# Reading a Nanobody Interface on a Lipocalin-like Protein

Start with a lysine. It lies in a strand of the target, among mostly uncharged neighbors, and its positive charge gives a binder something to answer with a negative one. Around it run threonines, valines and a leucine, so most of the site asks for shape and modest polarity rather than charge.

The target is a lipocalin-like domain-containing protein from Spirosomataceae. The binder is a nanobody, a single antibody domain that makes contact mainly through three loops, CDR1, CDR2 and CDR3. Every structure here, and every gain, loss or tie, is a computed estimate; nothing has been measured.

Target sequence: MKRIALFLLLLAGVALSCKKSGGTDNVTPVDPRDRMVGSYTVGGQISITSGSRTLTPTSFSGTVGVTKSTQPTELYLDFDLQSGKERLTASLKDSSFTVLDKKTEPIILNGTSFVGQYTATGQFLREGKDQKFTFVSVSQDVDLKKLTAITGTKK

Starting binder sequence: EVQLVESGGGVVQPGGSLRLSCAASGSISGIALMAWYRQAPGKQRELVALITSTGTTNSADSVKGRFTISRVNAKDTVYLQMNSLRPEDTALYYCYMVRIRDAVLHEYWGQGTLVTVSS

Predicted complex (target, then binder):
């Protein structure tokens, strides 16, 4: 029996029980978000590119709280970074996610603020016993690009 | 060590179609974001379209409805289907990919493939 079949058998067994029940069977399928929720210690980098020139990256640290949203395939990401606090909503597909509710972000260059068009995505992964995630965002205004990368490990 | 190789550029009449492709040399895992940029003569490089690891896309207003980005994760490959091409789409088109490996961000750029829409 292949390792993939073992995982599928577990999911199929739960699904078959749910499909056959017309009575009071309350078997709930495993929610993939269960392993992902929690508090993560994070580190990250920001790089800003203007035209062909990339400025020296800056580093930061902080925490990200991951909680379930009311939608079954969505998570809240509660960032608590040196730059401030922010909640983002992410759509989860398998182990990957994309931020849904942020479309723009300011890019500060030499005291001037530009409005960047924002996209962010990432994935959850396991390394040994550790639950981790990666996160990348790109904010773009013409030839000005702000790239943010974050990695987190669940406490 | 990783190189992005674009292909599919060429000369086409207005209203025509082209399909650009870009593949990473060697096997790289964890590509979070793939995109196409373009630079027209005398202009700055601009984002054309991007696609996330979940398949969510975002495109410049100037190409929405005409250009479609897609990716094949198993092959580290990104495509740009360009329909209803216009002379103002003439540019050098660059493939772009981003990944995080060992908590480090890596950006990769292709050398570009030329698209000419002659009126």
């Amino acid at each position: 029996m292949k390792r993939i079949a073992l995982f599928l058998l577990l999911l199929a067994g739960v699904a078959l029980s749910c499909k056959k029940s017309g009575g009071t069977d309350n078997v709930t399928p495993v929610d993939p978000r269960d392993r992902m929720v929690g508090s993560y210690t994070v580190g990250g980098q920001i790089s800003i590119t203007s035209g062909s020139r990339t400025l020296t990256p800056t580093s930061f640290s902080g925490t990200v709280g991951v909680t379930k949203s009311t939608q079954p395939t969505e998570l809240y990401l509660d960032f608590d970074l040196q730059s401030g606090k922010e909640r983002l909503t992410a759509s989860l597909k398998d182990s990957s996610f994309t931020v849904l509710d942020k479309k723009t972000e300011p890019i500060i260059l030499n005291g001037t603020s530009f409005v960047g068009q924002y996209t962010a995505t990432g994935q959850f992964l396991r390394e040994g016993k550790d639950q981790k995630f990666t996160f990348v965002s790109v904010s773009q205004d013409v030839d000005l690009k702000k790239l943010t990368a974050i990695t987190g490990t669940k406490k | 060590e990783v190189q992005l190789v674009e292909s599919g550029g060429g000369v086409v009449q207005p209203g025509g179609s082209l399909r650009l492709s870009c593949a990473a040399s060697g096997s790289i895992s964890g590509i979070a974001l793939m995109a196409w940029y373009r630079q027209a003569p005398g202009k700055q490089r601009e984002l054309v379209a991007l696609i996330t690891s979940t398949g969510t896309t975002n495109s410049a207003d100037s190409v929405k409805g005409r250009f479609t980005i897609s990716r094949v994760n198993a092959k580290d490959t990104v495509y740009l289907q360009m329909n209803s091409l216009r002379p103002e789409d003439t540019a050098l088109y660059y493939c772009y990919m981003v990944r995080i490996r060992d908590a480090v961000l890596h950006e990769y750029w292709g050398q570009g493939t030329l698209v000419t829409v002659s009126s």

Numbering is sequential along each chain, not an antibody scheme. The lysine is the target's K145, and the binder's E107, in CDR3, forms a salt bridge with it. Nearby, the binder's I100 and L105 both rest on the target's A149. CDR2 runs along the target's T98, T119 and T121, while L33 in CDR1 meets the target's V138. Each step below starts from the working design, the best so far.

## Step 1: T54D and I100T

T54, in CDR2, lies against the target's K93, S96, F97 and T98 and hydrogen-bonds to T98. I100, in CDR3, covers the target's T134 and A149. One replacement brings in a negative charge, the other a smaller, more polar side chain.

Looking at T54D with I100T, the predicted call is that the pair reduces binding. The working design stays as it is. D54 keeps the hydrogen bond to T98 but touches only S96 besides, and T100 loses A149. A likely reason is that both replacements give up nonpolar contact, though the pair cannot say which matters more.

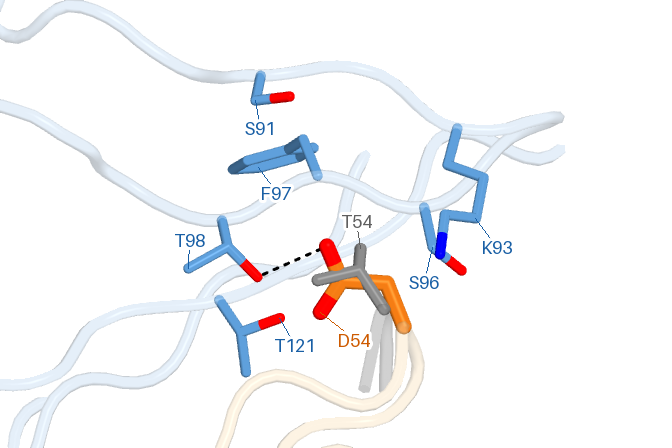
T54D in close-up, with the old side chain gray, the new one orange and the target's residues, including K93, S96, F97 and T98, blue. These views use one predicted model apiece and draw its polar contacts as dashes; the text goes by what most predictions agree on, which may be fewer bonds.

## Step 2: S53L

S53 sits beside T54 in CDR2 and hydrogen-bonds to the target's T121. Leucine is larger and cannot hydrogen-bond through its side chain.

Entry for S53L: relative to the working design, predicted binding improves. The replacement is carried forward. L53 still reaches T121, now through its backbone, and its side chain covers the target's G122 and Q123. The gain probably comes from this added nonpolar contact, made without giving up the hydrogen bond.

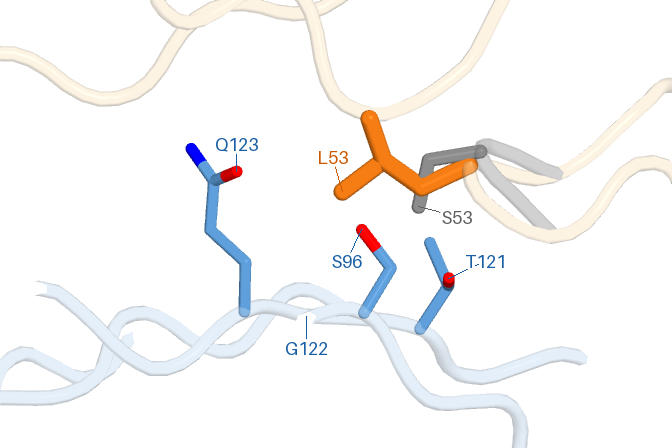
S53L in close-up, with the target's S96, T121, G122 and Q123.

## Step 3: L53V

The new L53 holds T121 through its backbone and lies on the target's G122 and Q123. Valine is also nonpolar, but shorter.

L53V: a worse binder, by prediction. The working design keeps L53. V53 touches the target's S96 instead, losing T121, G122 and Q123. The shorter side chain probably cannot cover the same surface, so being nonpolar is not enough here; size counts too.

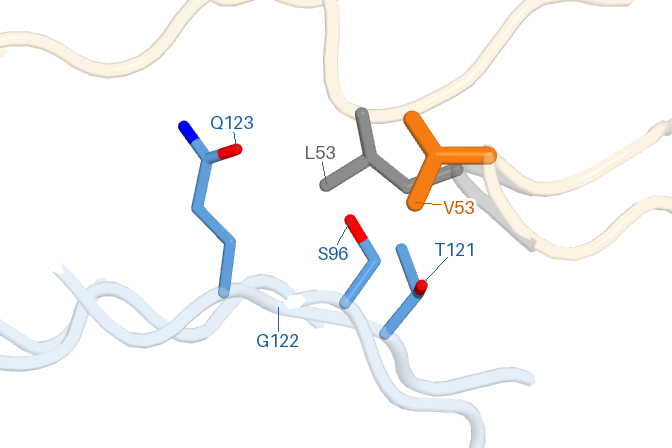
L53V in close-up, with the target's S96, T121, G122 and Q123.

## Step 4: T52F and L53S

T52, in CDR2, hydrogen-bonds to the target's T98 and rests on T121. Phenylalanine swaps its hydroxyl for a large aromatic ring, while L53S restores the original serine next door.

With T52F and L53S installed, the binder is predicted to prove far inferior. Neither is kept. F52 finds plenty to touch, namely the target's T119, T121, V136 and V138, but S53 makes no lasting contact and the whole pose shifts. The ring may be too bulky for the threonine's place, though losing L53 clouds the reading.

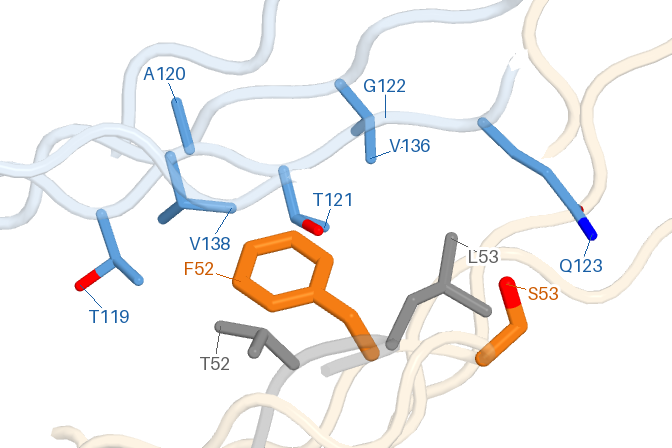
T52F and L53S in close-up, with target residues including T119, T121, G122, V136 and V138.

## Step 5: L50S and I100L

L50, at the start of CDR2, sits on the target's T119. I100 now touches the target's T134, F135, V136 and A149. The first replacement is small and polar; the second only rearranges a nonpolar side chain.

In terms of binding the target, L50S with I100L presumably makes the binder inferior to the working design, which stands. S50 loses T119, while L100 keeps all its old partners except F135. Giving up leucine's nonpolar contact at 50 is a likely reason, but the two replacements are not tested apart.

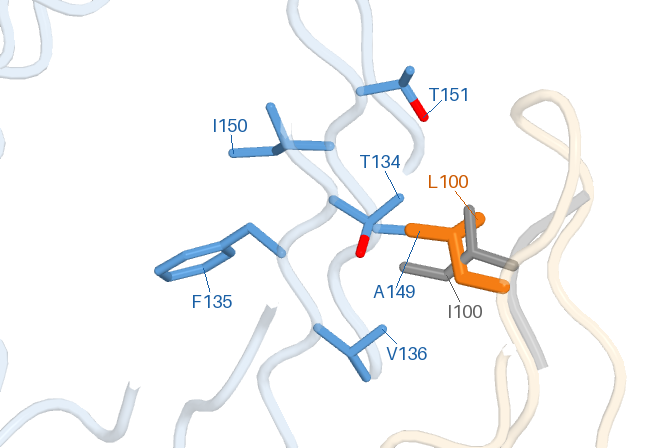
I100L in close-up, with target residues including T134, F135, V136 and A149.

## Step 6: A32V and L50E

A32, in CDR1, rests on the target's V136, and L50 again covers T119. Valine adds a little nonpolar bulk; glutamate puts a negative charge where leucine was.

A32V with L50E on the binder: predicted binding is well down against the working design, which is unchanged. V32 still meets V136, but E50 only grazes the target's T119 and K145, and the binder's Y37 and T52 lose contacts of their own. A likely reason is the cost of placing a charge in a mostly nonpolar spot without a firm partner, although A32V may contribute.

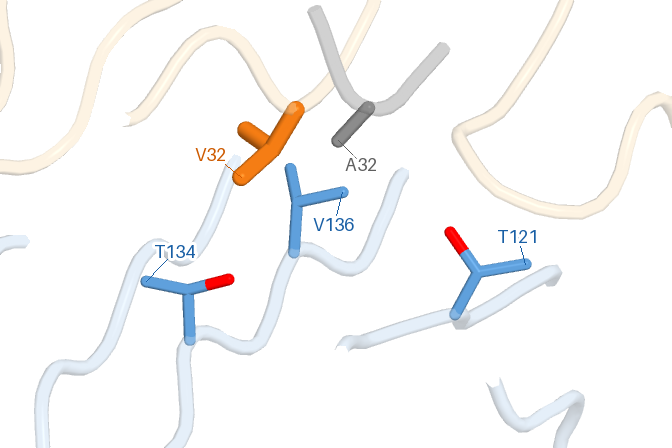
A32V in close-up, with the target's T121, T134 and V136.

## Step 7: L50Q and T52H

L50 lies on the target's T119, and T52 hydrogen-bonds to T98 and rests on T121. Both replacements are larger or more polar side chains that can form hydrogen bonds.

Looking at L50Q with T52H, the predicted call is again reduced binding, and the working design remains. Q50 hydrogen-bonds to T119, and H52 bonds to T119 and T121 while also touching A120. Yet T52's bond to T98 is gone, and so is everything the binder's Y37 made with the target's Q140. New polar contacts apparently do not repay those losses.

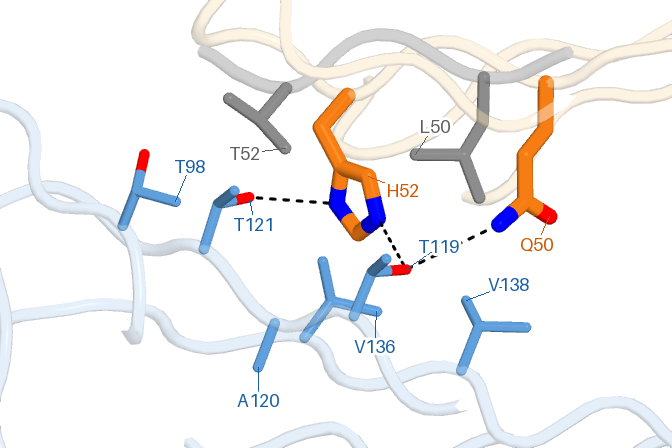
L50Q and T52H in close-up, with target residues including T98, T119, A120 and T121.

## Step 8: L33R

L33, in CDR1, is set against the target's V136 and V138. Arginine is longer and positively charged.

Entry for L33R: relative to the working design, predicted binding deteriorates sharply. L33 stays. No reliable placement emerges for R33, so there are no new contacts to read. The likely reason is simple: a charged side chain pays a heavy price for leaving water to face two valines.

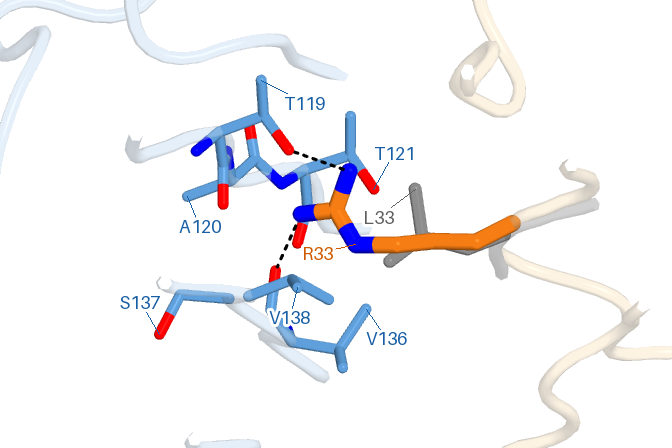
L33R in close-up, with target residues including T119, T121, V136 and V138.

## Step 9: T54A and E107Q

T54 touches the target's K93, S96, F97 and T98 and hydrogen-bonds to T98. E107 holds the salt bridge to K145 and lies on L147. Alanine removes a hydroxyl; glutamine keeps nearly the same shape as glutamate but loses the charge.

T54A with E107Q: a much worse binder, by prediction. Both original residues stay. A54 makes only faint contact, while Q107 keeps a hydrogen bond to K145 and its place on L147. The pair probably suffers from lost polar and charged interactions, but the shares cannot be divided.

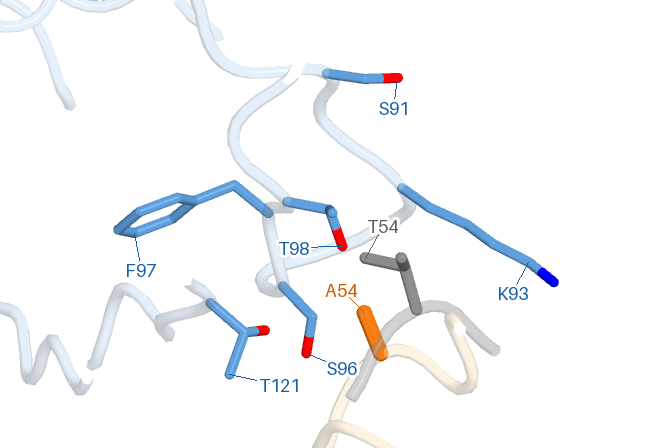
T54A in close-up, with target residues including K93, S96, F97 and T98.

## Step 10: T56S

T56, further along CDR2, rests on the target's T98. Serine keeps the hydroxyl and drops a methyl group.

With T56S installed, the binder is predicted to prove equivalent. The working design keeps T56. S56 still rests on T98, and the missing methyl group apparently matters little at this position.

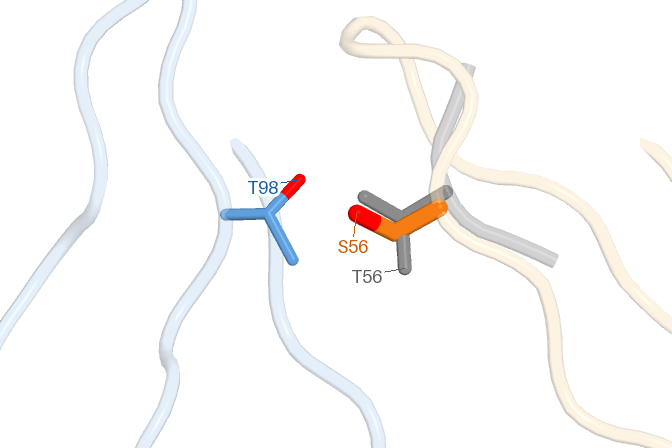
T56S in close-up, with the target's T98.

## Step 11: E107Y

E107 forms the salt bridge to the target's K145 and covers L147. Tyrosine offers a large aromatic ring with no negative charge.

In terms of binding the target, E107Y presumably makes the binder far inferior to the working design, which keeps E107. The prediction gives Y107 no dependable position. Losing the charge that answers K145 is the plainest explanation, with the ring's bulk a possible second.

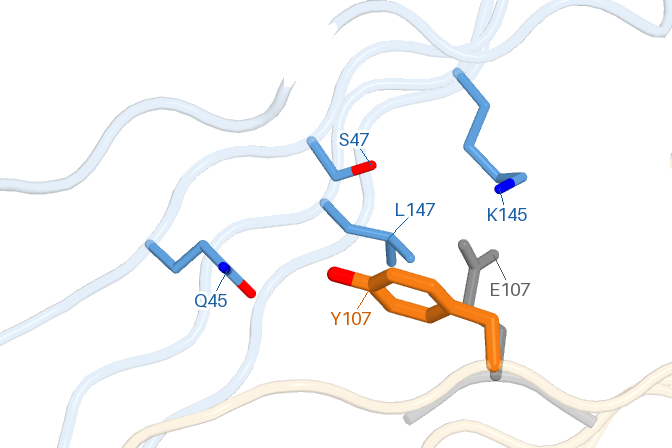
E107Y laid onto the earlier design's pose, with the target's Q45, S47, K145 and L147.

## Step 12: L33R and L50W

L33 faces the target's V136 and V138, and L50 covers T119. Arginine returns at 33, this time alongside a large aromatic side chain at 50.

L33R with L50W on the binder: predicted binding is far down against the working design, which is retained. Neither new side chain can be placed with confidence. L33R alone already gives a large predicted loss, so this step says little about tryptophan at 50.

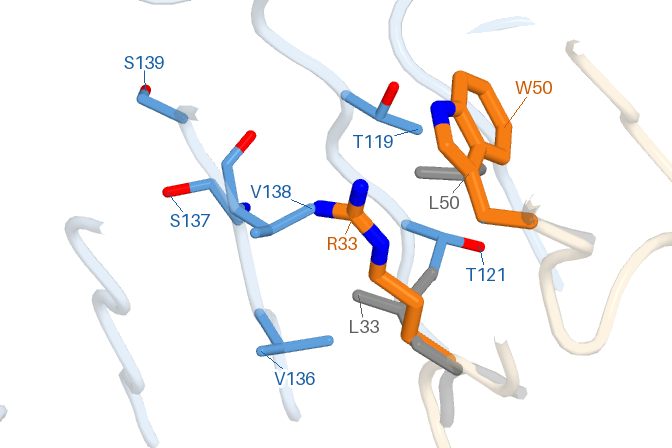
L33R and L50W laid onto the earlier design's pose, with target residues including T119, V136 and V138.

## Step 13: T54N

T54 has the same partners as before: K93, S96, F97 and T98 on the target. Asparagine is polar and uncharged, but lacks threonine's methyl group.

Looking at T54N, the predicted call is that it reduces binding, so T54 stays. N54 keeps K93 and the hydrogen bond to T98 but loses contact with S96 and F97. The binder's N58 gains a hydrogen bond to T119, which does not make up the difference. Threonine's mix of methyl and hydroxyl seems to suit this patch better than polarity alone.

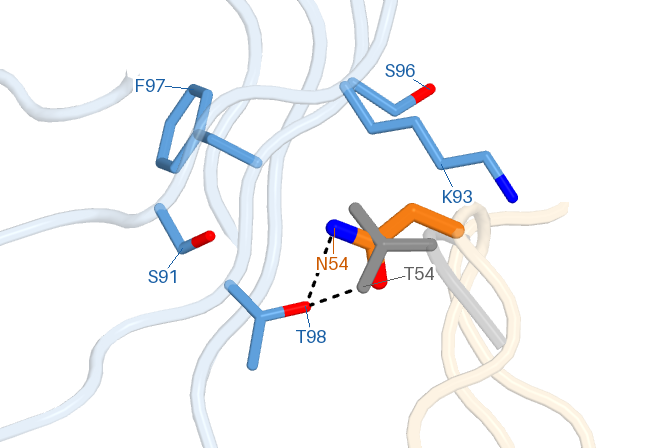
T54N in close-up, with the target's S91, K93, S96, F97 and T98.

## Step 14: Y96L and V98L

Y96 and V98 lie early in CDR3. Y96 only brushes the target's K145 and L147, while V98 sits on L147. Both become leucine.

Entry for Y96L with V98L: relative to the working design, predicted binding improves. Both are carried forward. L96 makes no lasting contact, L98 stays on L147, and the binder's L47 regains the target's Q140. These contacts barely explain the gain; a larger nonpolar side chain at 98 may help, but the pair is never separated.

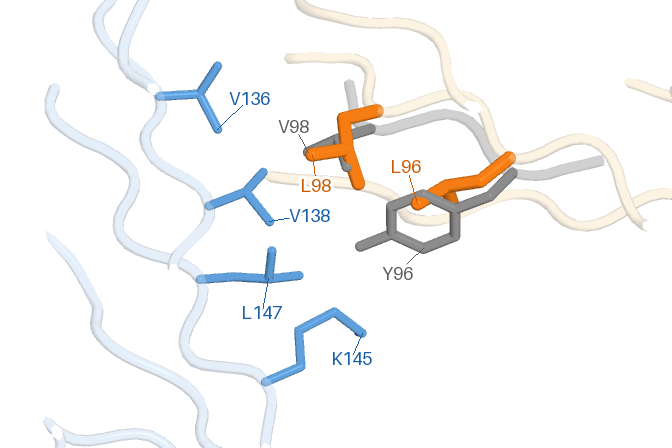
Y96L and V98L in close-up, with the target's V136, V138, K145 and L147.

## Step 15: T54M and L98S

T54 keeps its familiar partners, and the new L98 rests on the target's L147. Methionine is longer and has no hydroxyl; serine is small and polar.

T54M with L98S: a far worse binder, by prediction. The working design is unchanged. Neither new side chain settles into a trustworthy position. Methionine loses the hydroxyl and serine the nonpolar bulk, so either could be to blame.

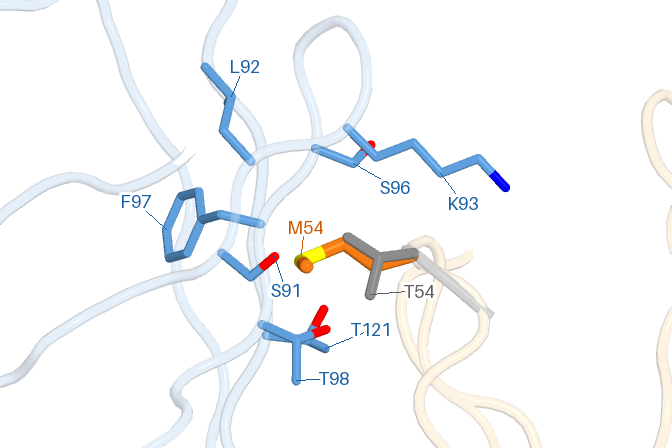
T54M laid onto the earlier design's pose, with target residues including K93, S96, F97 and T98.

## Step 16: L50S and L53V

L50 covers the target's T119, and L53 holds T121, G122 and Q123. Both replacements shrink a leucine, and one also makes it polar.

With L50S and L53V installed, the binder is predicted to prove far inferior, and both leucines stay. Neither replacement can be placed reliably. L53V alone already lowers predicted binding; trimming L50 as well probably strips away more nonpolar contact.

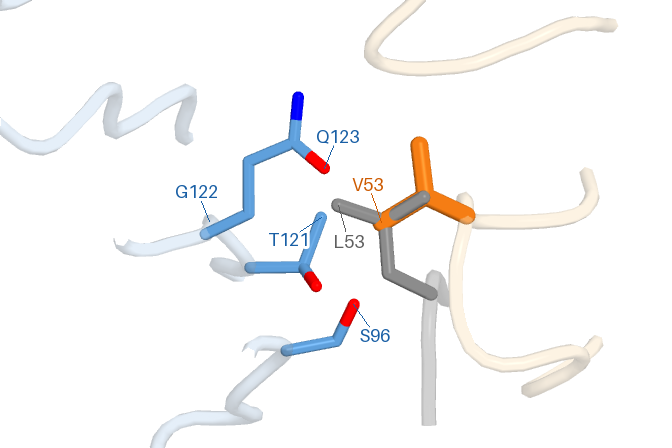
L53V in close-up, with the target's S96, T121, G122 and Q123.

## The best design

The overall best is the working design from step 14, which differs from the start by S53L, Y96L and V98L. It is predicted to bind better than the starting design, and its modelled interface is confident.

Final binder sequence: EVQLVESGGGVVQPGGSLRLSCAASGSISGIALMAWYRQAPGKQRELVALITLTGTTNSADSVKGRFTISRVNAKDTVYLQMNSLRPEDTALYYCLMLRIRDAVLHEYWGQGTLVTVSS

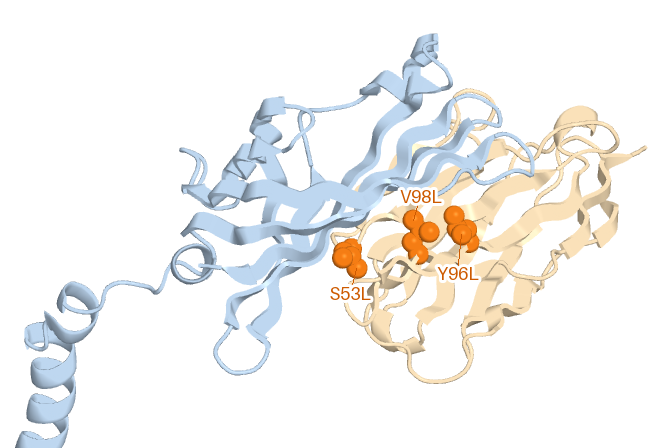
The whole final complex, target pale blue and binder pale orange, with the side chains that differ from the start as orange spheres.

## What this target wants from a binder

The predictions favor a nonpolar CDR1 and CDR2 surface with a few well-placed hydroxyls. At 33, facing the target's valines, they favor leucine and warn against arginine. At 53, they favor leucine over both serine and the shorter valine. At 50, leucine looks best, but serine, glutamine, glutamate and tryptophan were each tried only in company.

Position 54 favors threonine, whose small side chain serves the target's T98 and its neighbors. Asparagine loses ground alone; aspartate, alanine and methionine do so in pairs. Threonine also looks suited to 52, though its replacements came in pairs too. Position 56 accepts serine.

In CDR3, the predictions favor keeping a negative charge at 107 for the target's K145: tyrosine alone is strongly disfavored, and glutamine appears only in a losing pair. Leucines at 96 and 98 are favored together, with their separate shares unknown. Above all, avoid charge against the valines, and do not assume that a longer list of contacts means better predicted binding.